# Reading a minibinder's interface with quercetin 2,3-dioxygenase

The target is quercetin 2,3-dioxygenase, or possibly one domain of it. The site combines strands and loops, with aromatic and aliphatic side chains lying among polar ones.

Target sequence: MLTLRKASDRGAANHGWLKSFHTFSFANYRNPKEQGFSDLLVINDDRVAAGKGFGQHPHRDMEIFSYVLEGALEHKDTLGTGSVIRPGDVQLMSAGSGVAHSEYNHSATRGVHFLQIWIVPEVSGAKPRYQQEHFSTQKKRGRLQLIISPEGKNGSLKVRQDARVYAGLIDGKESASLELAAHRFAYVHVARGSVELNGVQLQEGDGVRVRDEQLLTLSNGVDAEVLVFDLRPQELPEMP

The binder is a 68-residue miniprotein that meets this surface with two helices.

Starting sequence: MRRKKTLWEKNMIELELMGTFEDLLKAINAVDNIGKEHGEDKKEAEKAIKGLKDVMAFLTFWLLNYMD

A model of the two together, with the target as the first chain:
């Protein structure tokens, strides 16, 4: 069963230097019907003006990764990490017992466009950790490249949750499929372009909650860049 | 109830607190722009920015030490 999350229904924020879309409730955007899906809590689509960014702020426990679409994002944290993330790079900060970081546009002249994604960890209080890897266009072209997994399989970043994340580039006659184990949930997010998922047409910024499917097929892409999350069959906690 | 917050509940609090950080950062940027455009106000703008950063420091301390 596929449940569409339309790009046009996302929370929108414009702070001048920051233009954001929130797929799920985040910060000042509160939608009781959009509280994440399984352990996937946040998908933010951020555009940050040259020289601007998010000053140092804390996280605890959360698994936070950034996926850069255009430009360059600069990360500094209280673990002593300094790094620049560019298209094809994925960073994962496992906050654990606590970490603070800043996130700035690395360029003085050009914008940066990236996704920031939060996954709820399976354990609290673990040791903070920073990881970054490059996933070339060739690895993603017409394929679903594993970028994040619990075991760090095949060069993927290691996440502290039973979740797997794949990235794919689909255009023209290209097609890619993912087999899901029985009862798994999935989330599909179209970061750029357009694509069909199991015959359903998706536009840029659209997402899909997936239940009771064993095969996901992406086809008929037009410059599509897609993230696919393989998730526990965990419904959100009941709100008090 | 005296039950400790679940990890999920703590994550919701952190998610919501990001709105407060976002608002403080927006305020800092607005004040900084005033100080740059109106040089006679630069000293007061710097003082206001320091105050906003102190609030952020308190919230950071609370999040890391007292969120249960």
């Amino acid at each position: 069963m596929l449940t569409l999350r339309k790009a046009s229904d996302r929370g929108a924020a414009n702070h001048g230097w920051l233009k954001s879309f929130h797929t799920f409730s985040f910060a000042n955007y509160r939608n009781p019907k959009e509280q994440g899906f399984s352990d996937l809590l946040v998908i933010n689509d951020d555009r940050v003006a040259a020289g601007k960014g998010f000053g140092q702020h804390p996280h605890r426990d959360m698994e936070i990764f950034s996926y850069v679409l255009e430009g360059a994002l600069e990360h500094k944290d209280t673990l002593g990490t300094g790094s620049v993330i560019r298209p094809g790079d994925v960073q994962l900060m496992s906050a654990g017992s606590g970490v603070a970081h800043s996130e700035y546009n690395h360029s003085a002249t050009r914008g940066v466009h990236f996704l920031q994604i939060w996954i709820v960890p399976e354990v609290s209080g673990a040791k903070p950790r920073y990881q970054q890897e490059h996933f070339s266009t060739q690895k993603k072209r017409g394929r679903l490249q594993l970028i994040i997994s619990p075991e760090g399989k095949n060069g993927s970043l290691k996440v502290r949750q039973d979740a797997r994340v794949y990235a794919g580039l689909i255009d023209g006659k290209e097609s890619a499929s993912l087999e899901l184990a029985a009862h798994r949930f999935a989330y599909v997010h179209v970061a750029r372009g357009s694509v069909e998922l199991n015959g359903v047409q998706l536009q840029e910024g659209d997402g899909v909650r997936v239940r009771d499917e064993q095969l996901l097929t992406l086809s008929n892409g037009v410059d599509a860049e897609v993230l696919v999350f393989d998730l526990r069959p965990q419904e959100l906690p009941e709100m008090p | 109830m005296r039950r400790k917050k679940t990890l999920w509940e703590k994550n919701m609090i952190e998610l919501e607190l990001m709105g407060t950080f976002e608002d403080l950062l927006k305020a800092i940027n607005a004040v900084d722009n005033i100080g740059k455009e109106h040089g006679e106000d630069k000293k007061e703008a710097e003082k206001a920015i320091k105050g906003l950063k102190d609030v952020m420091a308190f919230l950071t301390f609370w999040l890391l030490n007292y969120m249960d």

All structures and binding effects described here are computed, and none has been measured. Each round makes substitutions in the parent, meaning the best binder so far, and is compared with it.

## The middle of helix 1 and its neighbors on helix 2

Round 1 makes G19->Y/L63->F. G19 on helix 1 only grazes target A27 and N28, while L63 on helix 2 rests on target P58. The pair is predicted to destabilize the complex, so the parent stays. No reliable bound structure emerges. Tyrosine may crowd the target loop beside position 19, but this round cannot separate the substitutions.

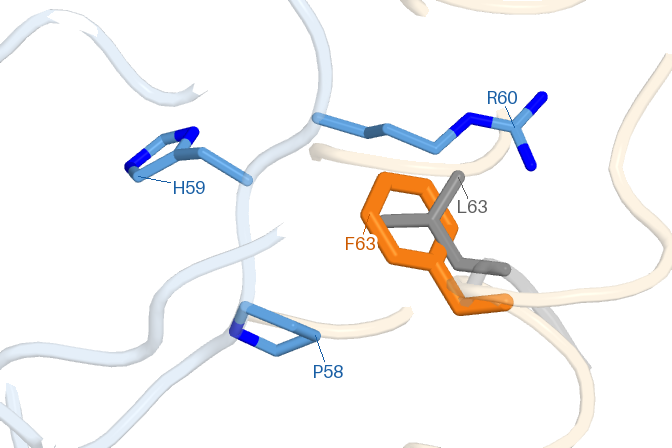
Binder L63->F beside target P58, H59 and R60, with the old side chain in gray, the new one in orange and target residues in blue. Throughout, dashed lines are the polar contacts of just the one model drawn; the description keeps to bonds found in a majority of the models.

Round 2 tries G19->L/N29->V, both on helix 1. The glycine sits by target A27 and N28, and N29 brushes target W17. Predicted affinity is far lower, and the binder cannot be placed with confidence. A shortage of room at position 19 would fit both rounds, though the valine may contribute.

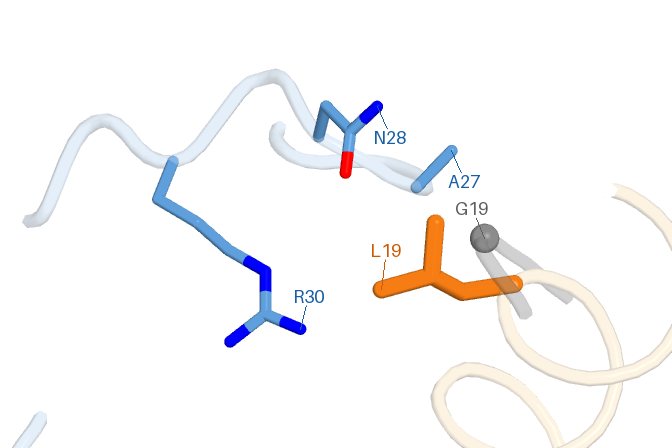
Binder G19->L with target A27, N28 and R30.

In round 3, M18->L/T60->I replaces a helix 1 methionine lying against target F26, H59 and W118, and a helix 2 threonine touching target P58. The variant ranks lower. Its binding geometry is too uncertain to show why, although either branched replacement could fit its surroundings less well.

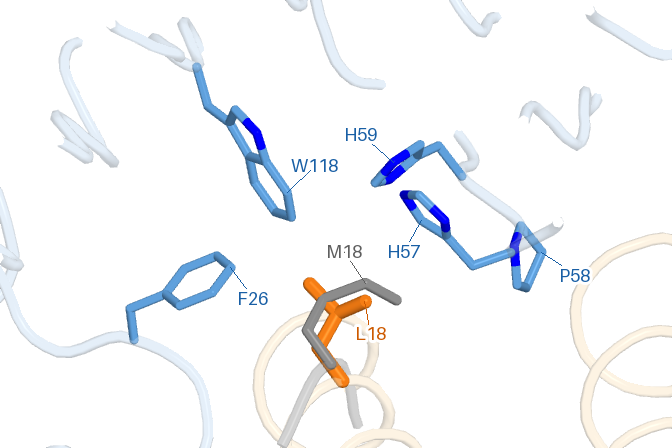
Binder M18->L among target F26, H57, P58, H59 and W118.

Round 4 makes E22->V on helix 1, where the glutamate leans on target H15 and hydrogen bonds to it. The change is computed to be unfavorable, with no dependable pose to inspect. Valine is shorter, nonpolar and less suited to a helix, and any of these differences might matter.

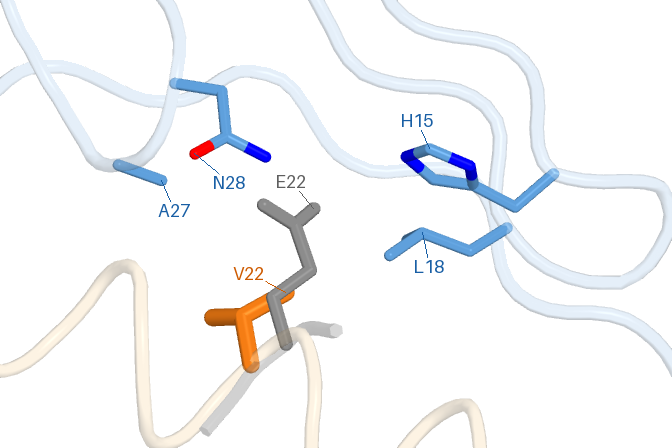
Binder E22->V near target H15, L18, A27 and N28.

## Around target H59 and W118

Round 5 combines M18->N/L64->M. M18 contacts target F26, H59 and W118, and L64 on helix 2 touches target P58 and G98. Predicted affinity is about the same, and the parent is kept. N18 hydrogen bonds to target H59 and still meets W118, while M64 retains target G98. Elsewhere, binder E16 gains a salt bridge to target R30, and binder E22 trades target H15 for F54. The new contacts may offset the lost ones.

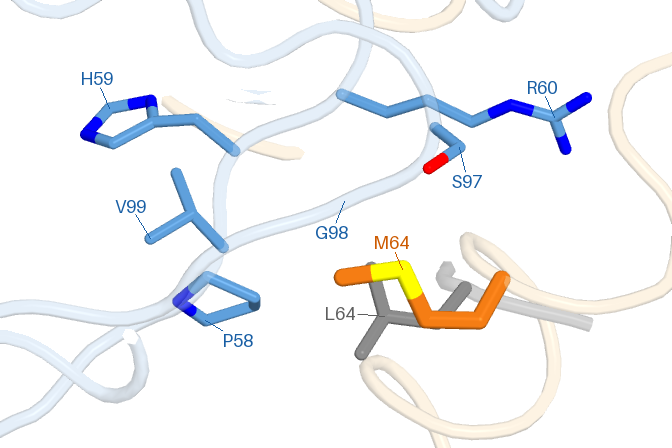
Binder L64->M between target P58 to R60 and S97 to V99.

Round 6 tests E14->S/M56->Y. E14 on helix 1 lies against target H59 and W118, hydrogen bonding to H59 and the R60 backbone. M56 on helix 2 hardly reaches target Q56. The variant ranks roughly level with the parent and is not carried forward. S14 has no lasting contact, but Y56 hydrogen bonds to the target Q56 backbone, and binder D68 forms a salt bridge with target R60. Gains at that end of the chain could be masking a cost at position 14.

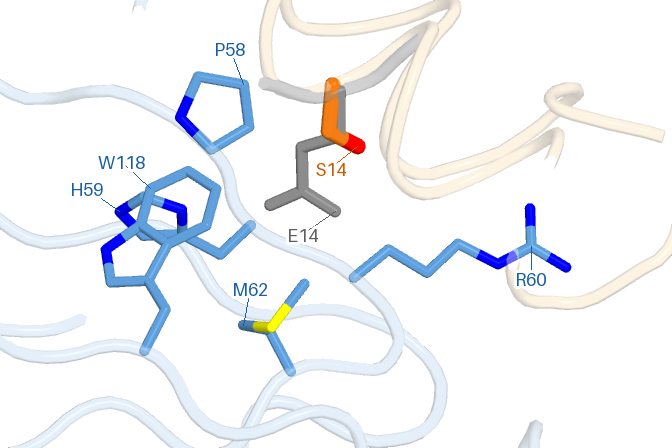
Binder E14->S with target P58, H59, R60, M62 and W118.

Round 7 makes E14->R alone, replacing the same partner of target H59, R60 and W118. This substitution is predicted to destabilize the complex, and it yields no trustworthy pose. Arginine probably cannot take over glutamate's role as a hydrogen bond acceptor, and unlike serine it brings bulk and positive charge near target R60.

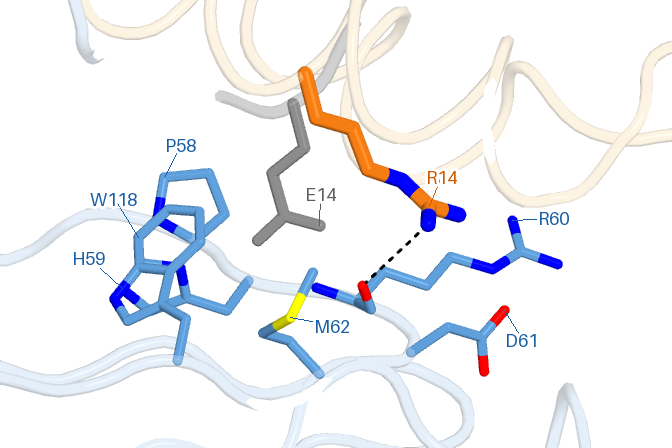
Binder E14->R beside target P58 to M62 and W118.

## Toward either end of helix 1

Round 8 introduces K26->E/N65->E. K26 on helix 1 is in marginal contact with target H15, as is N65 on helix 2 with target R60. The pair is computed to be favorable and becomes the parent. E26 still only skims target H15, and E65 has no steady partner. Binder L25, M56 and L64 gain contacts with target G55, H57 and R60 respectively, while binder E22 and D23 lose hydrogen bonds. The substituted residues' own contacts do not explain the gain, which might reflect altered charge or a small shift in seating.

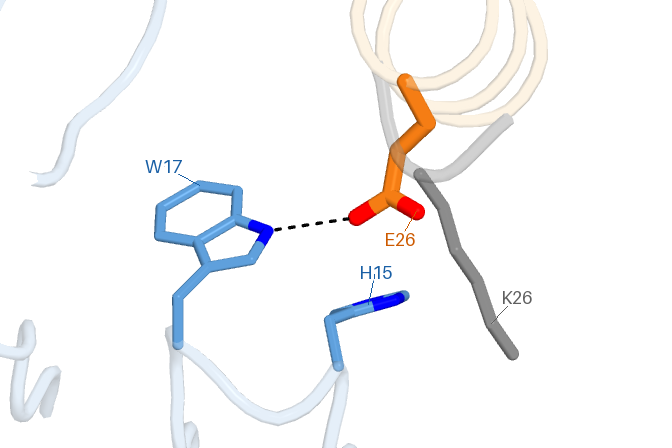
Binder K26->E next to target H15 and W17.

Round 9 makes N11->K, early in helix 1. In this parent, N11 hydrogen bonds to the target D61 backbone and touches target M62 and V120. Predicted affinity is lower. Lysine keeps both of those packing partners and adds target L41, but the hydrogen bond disappears, as does the contact between binder L7 and target P121. The compact amide may suit this spot better than a long, charged side chain.

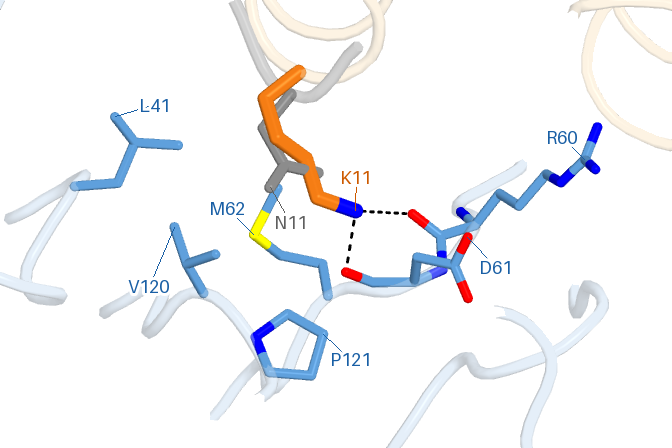
Binder N11->K among target L41, D61, M62, V120 and P121.

Round 10 tries E26->T, replacing the glutamate that scarcely meets target H15. The variant ranks far higher and is the new parent, with E65 retained. T26 hydrogen bonds to target H15 and W17. Binder E22 regains its bond to target H15, and binder F21 and E14 pick up packing against target H57 and W118 respectively, though some other contacts fade. Threonine's short side chain seems to hold a hydroxyl at a distance that suits these rings, which lysine and glutamate may overshoot.

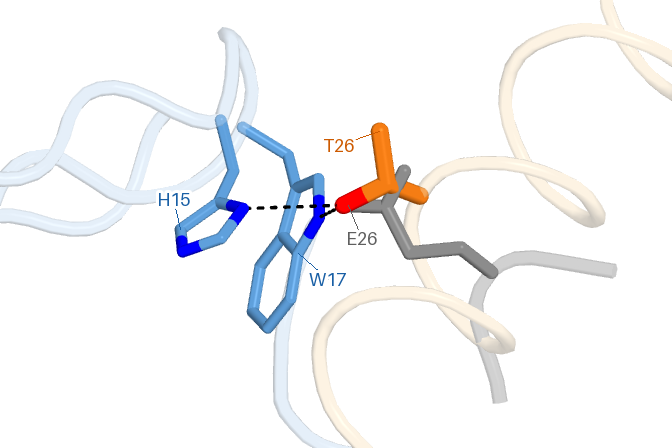
Binder E26->T with target H15 and W17.

Round 11 pairs L25->P/M67->R. L25 on helix 1 nestles against target W17 and F54, and M67 in the binder's tail brushes target R60. The result is computed to be strongly unfavorable. P25 keeps only target W17, while R67 forms a salt bridge with target D61 but also lies against the positive R60. Proline probably distorts the helix, and charge repulsion may add to the cost, but their shares are unknown.

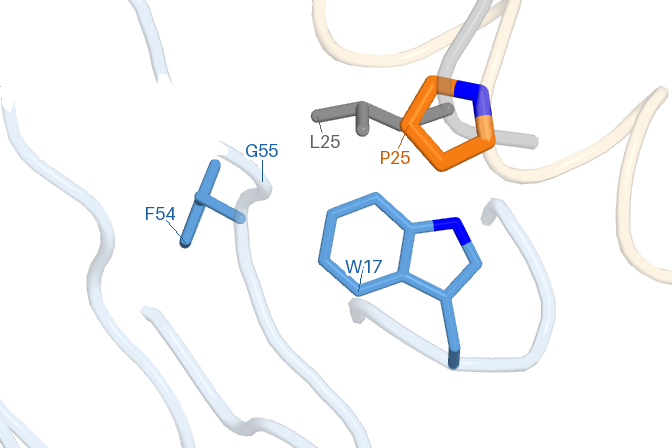
Binder L25->P near target W17, F54 and G55.

## The target's P121 loop and the central patch

Round 12 makes L7->R/L63->F. L7 on helix 1 touches target D61, while L63 rests on target P58 and makes a backbone hydrogen bond to target R60. Together they are predicted to stabilize the complex, and both enter the parent. R7 lies along target V120 and hydrogen bonds to target S124 and the P121 backbone. F63 keeps the backbone bond and spreads over target P58, H59 and R60. Either could account for the gain. Since F63 is accommodated here, G19->Y looks the likelier cause of the loss in round 1.

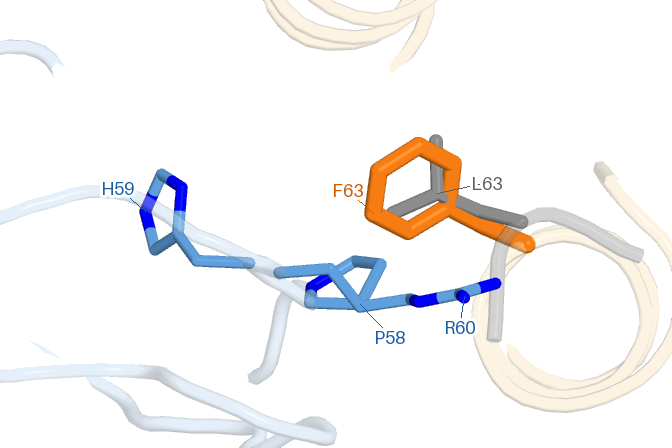
Binder L63->F alongside target P58, H59 and R60.

Round 13 tests L15->V on helix 1. The leucine sits against target F26, L41 and W118, and its backbone hydrogen bonds to that of target A27. Predicted affinity is essentially unchanged, so L15 stays. Valine preserves all these contacts, suggesting that a somewhat smaller hydrophobic group is enough.

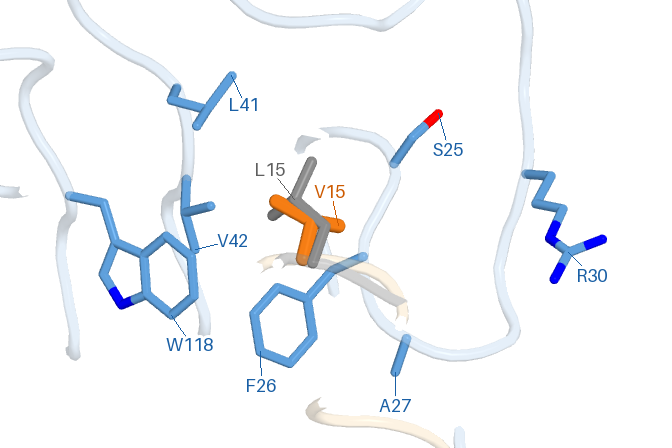
Binder L15->V among target F26, A27, L41 and W118.

In round 14, L64->R replaces the leucine touching target P58, R60 and G98. It ranks lower than the parent. R64 makes a backbone hydrogen bond to target R60, but the leucine's packing is gone, and binder F63 loses its own bond to that residue. With methionine tolerated in round 5's pair, the position appears to prefer a nonpolar side chain to a positive charge beside target R60.

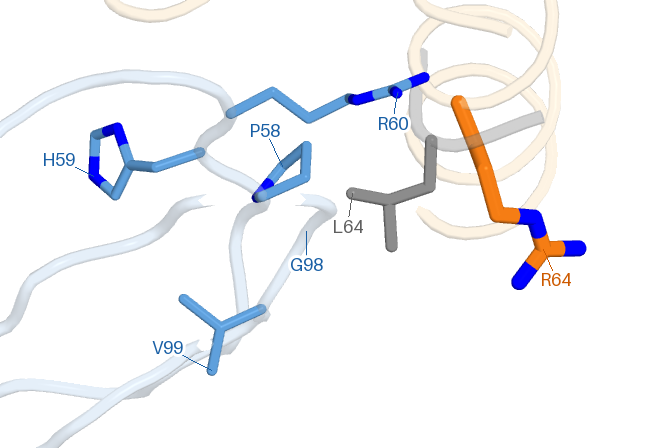
Binder L64->R with target P58, H59, R60, G98 and V99.

Round 15 combines G19->I/F21->I on helix 1. G19 lightly touches target A27 and N28, and the F21 ring lies on target H57 and P58. The pair is predicted to destabilize the complex greatly, leaving no convincing bound arrangement. Crowding at position 19 is again plausible, and losing the aromatic ring could also matter.

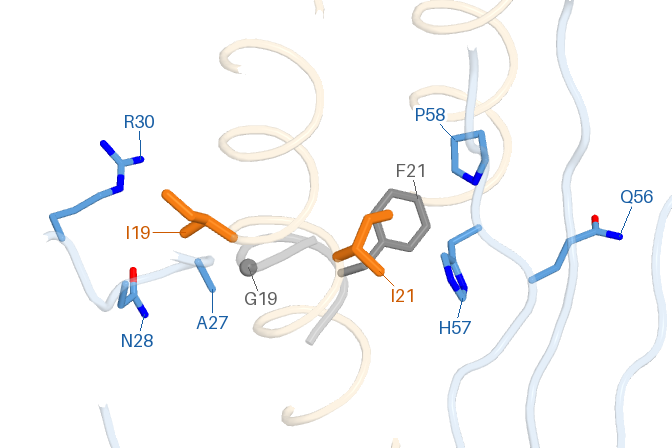
Binder G19->I/F21->I near target A27, N28, R30 and Q56 to P58.

## What the site favors

The best design is the parent from round 12. It carries L7->R/K26->T/L63->F/N65->E relative to the start, ranks far higher, and has a confidently predicted interface.

Final sequence: MRRKKTRWEKNMIELELMGTFEDLLTAINAVDNIGKEHGEDKKEAEKAIKGLKDVMAFLTFWFLEYMD

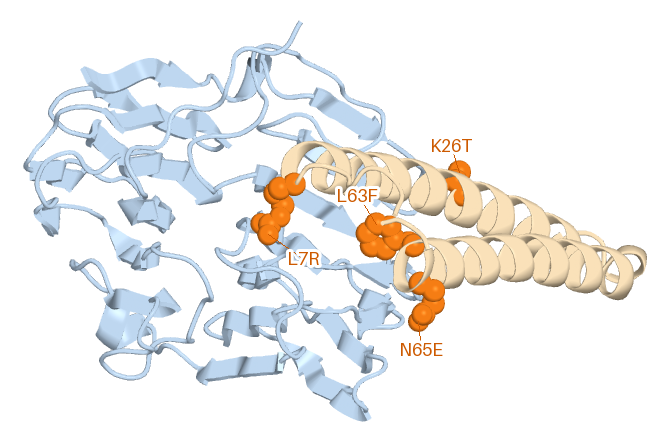
The whole final complex, with the target in pale blue, the binder in pale orange and side chains that differ from the start as orange spheres.

The predictions favor a hydrophobic stripe along binder helix 1: leucine or valine at 15 and methionine at 18 against target F26 and W118, phenylalanine at 21 on target H57 and P58, and leucine at 25 on target W17 and F54. On helix 2, binder T60, F63 and a nonpolar residue at 64 cover the area around target P58.

They also favor well-placed polar groups. The clearest case is threonine at 26, facing target H15 and W17. Glutamate suits positions 14 and 22, and asparagine is preferred to lysine at 11. Arginine at 7 reaches the target's P121 loop, although it, like binder F63 and E65, is only tested in a pair.

The predictions disfavor arginine at 14 or 64, close to target R60, and valine at 22. Bulky replacements for glycine at 19 and proline at 25 also look worth avoiding, with the caution that each comes alongside a second substitution.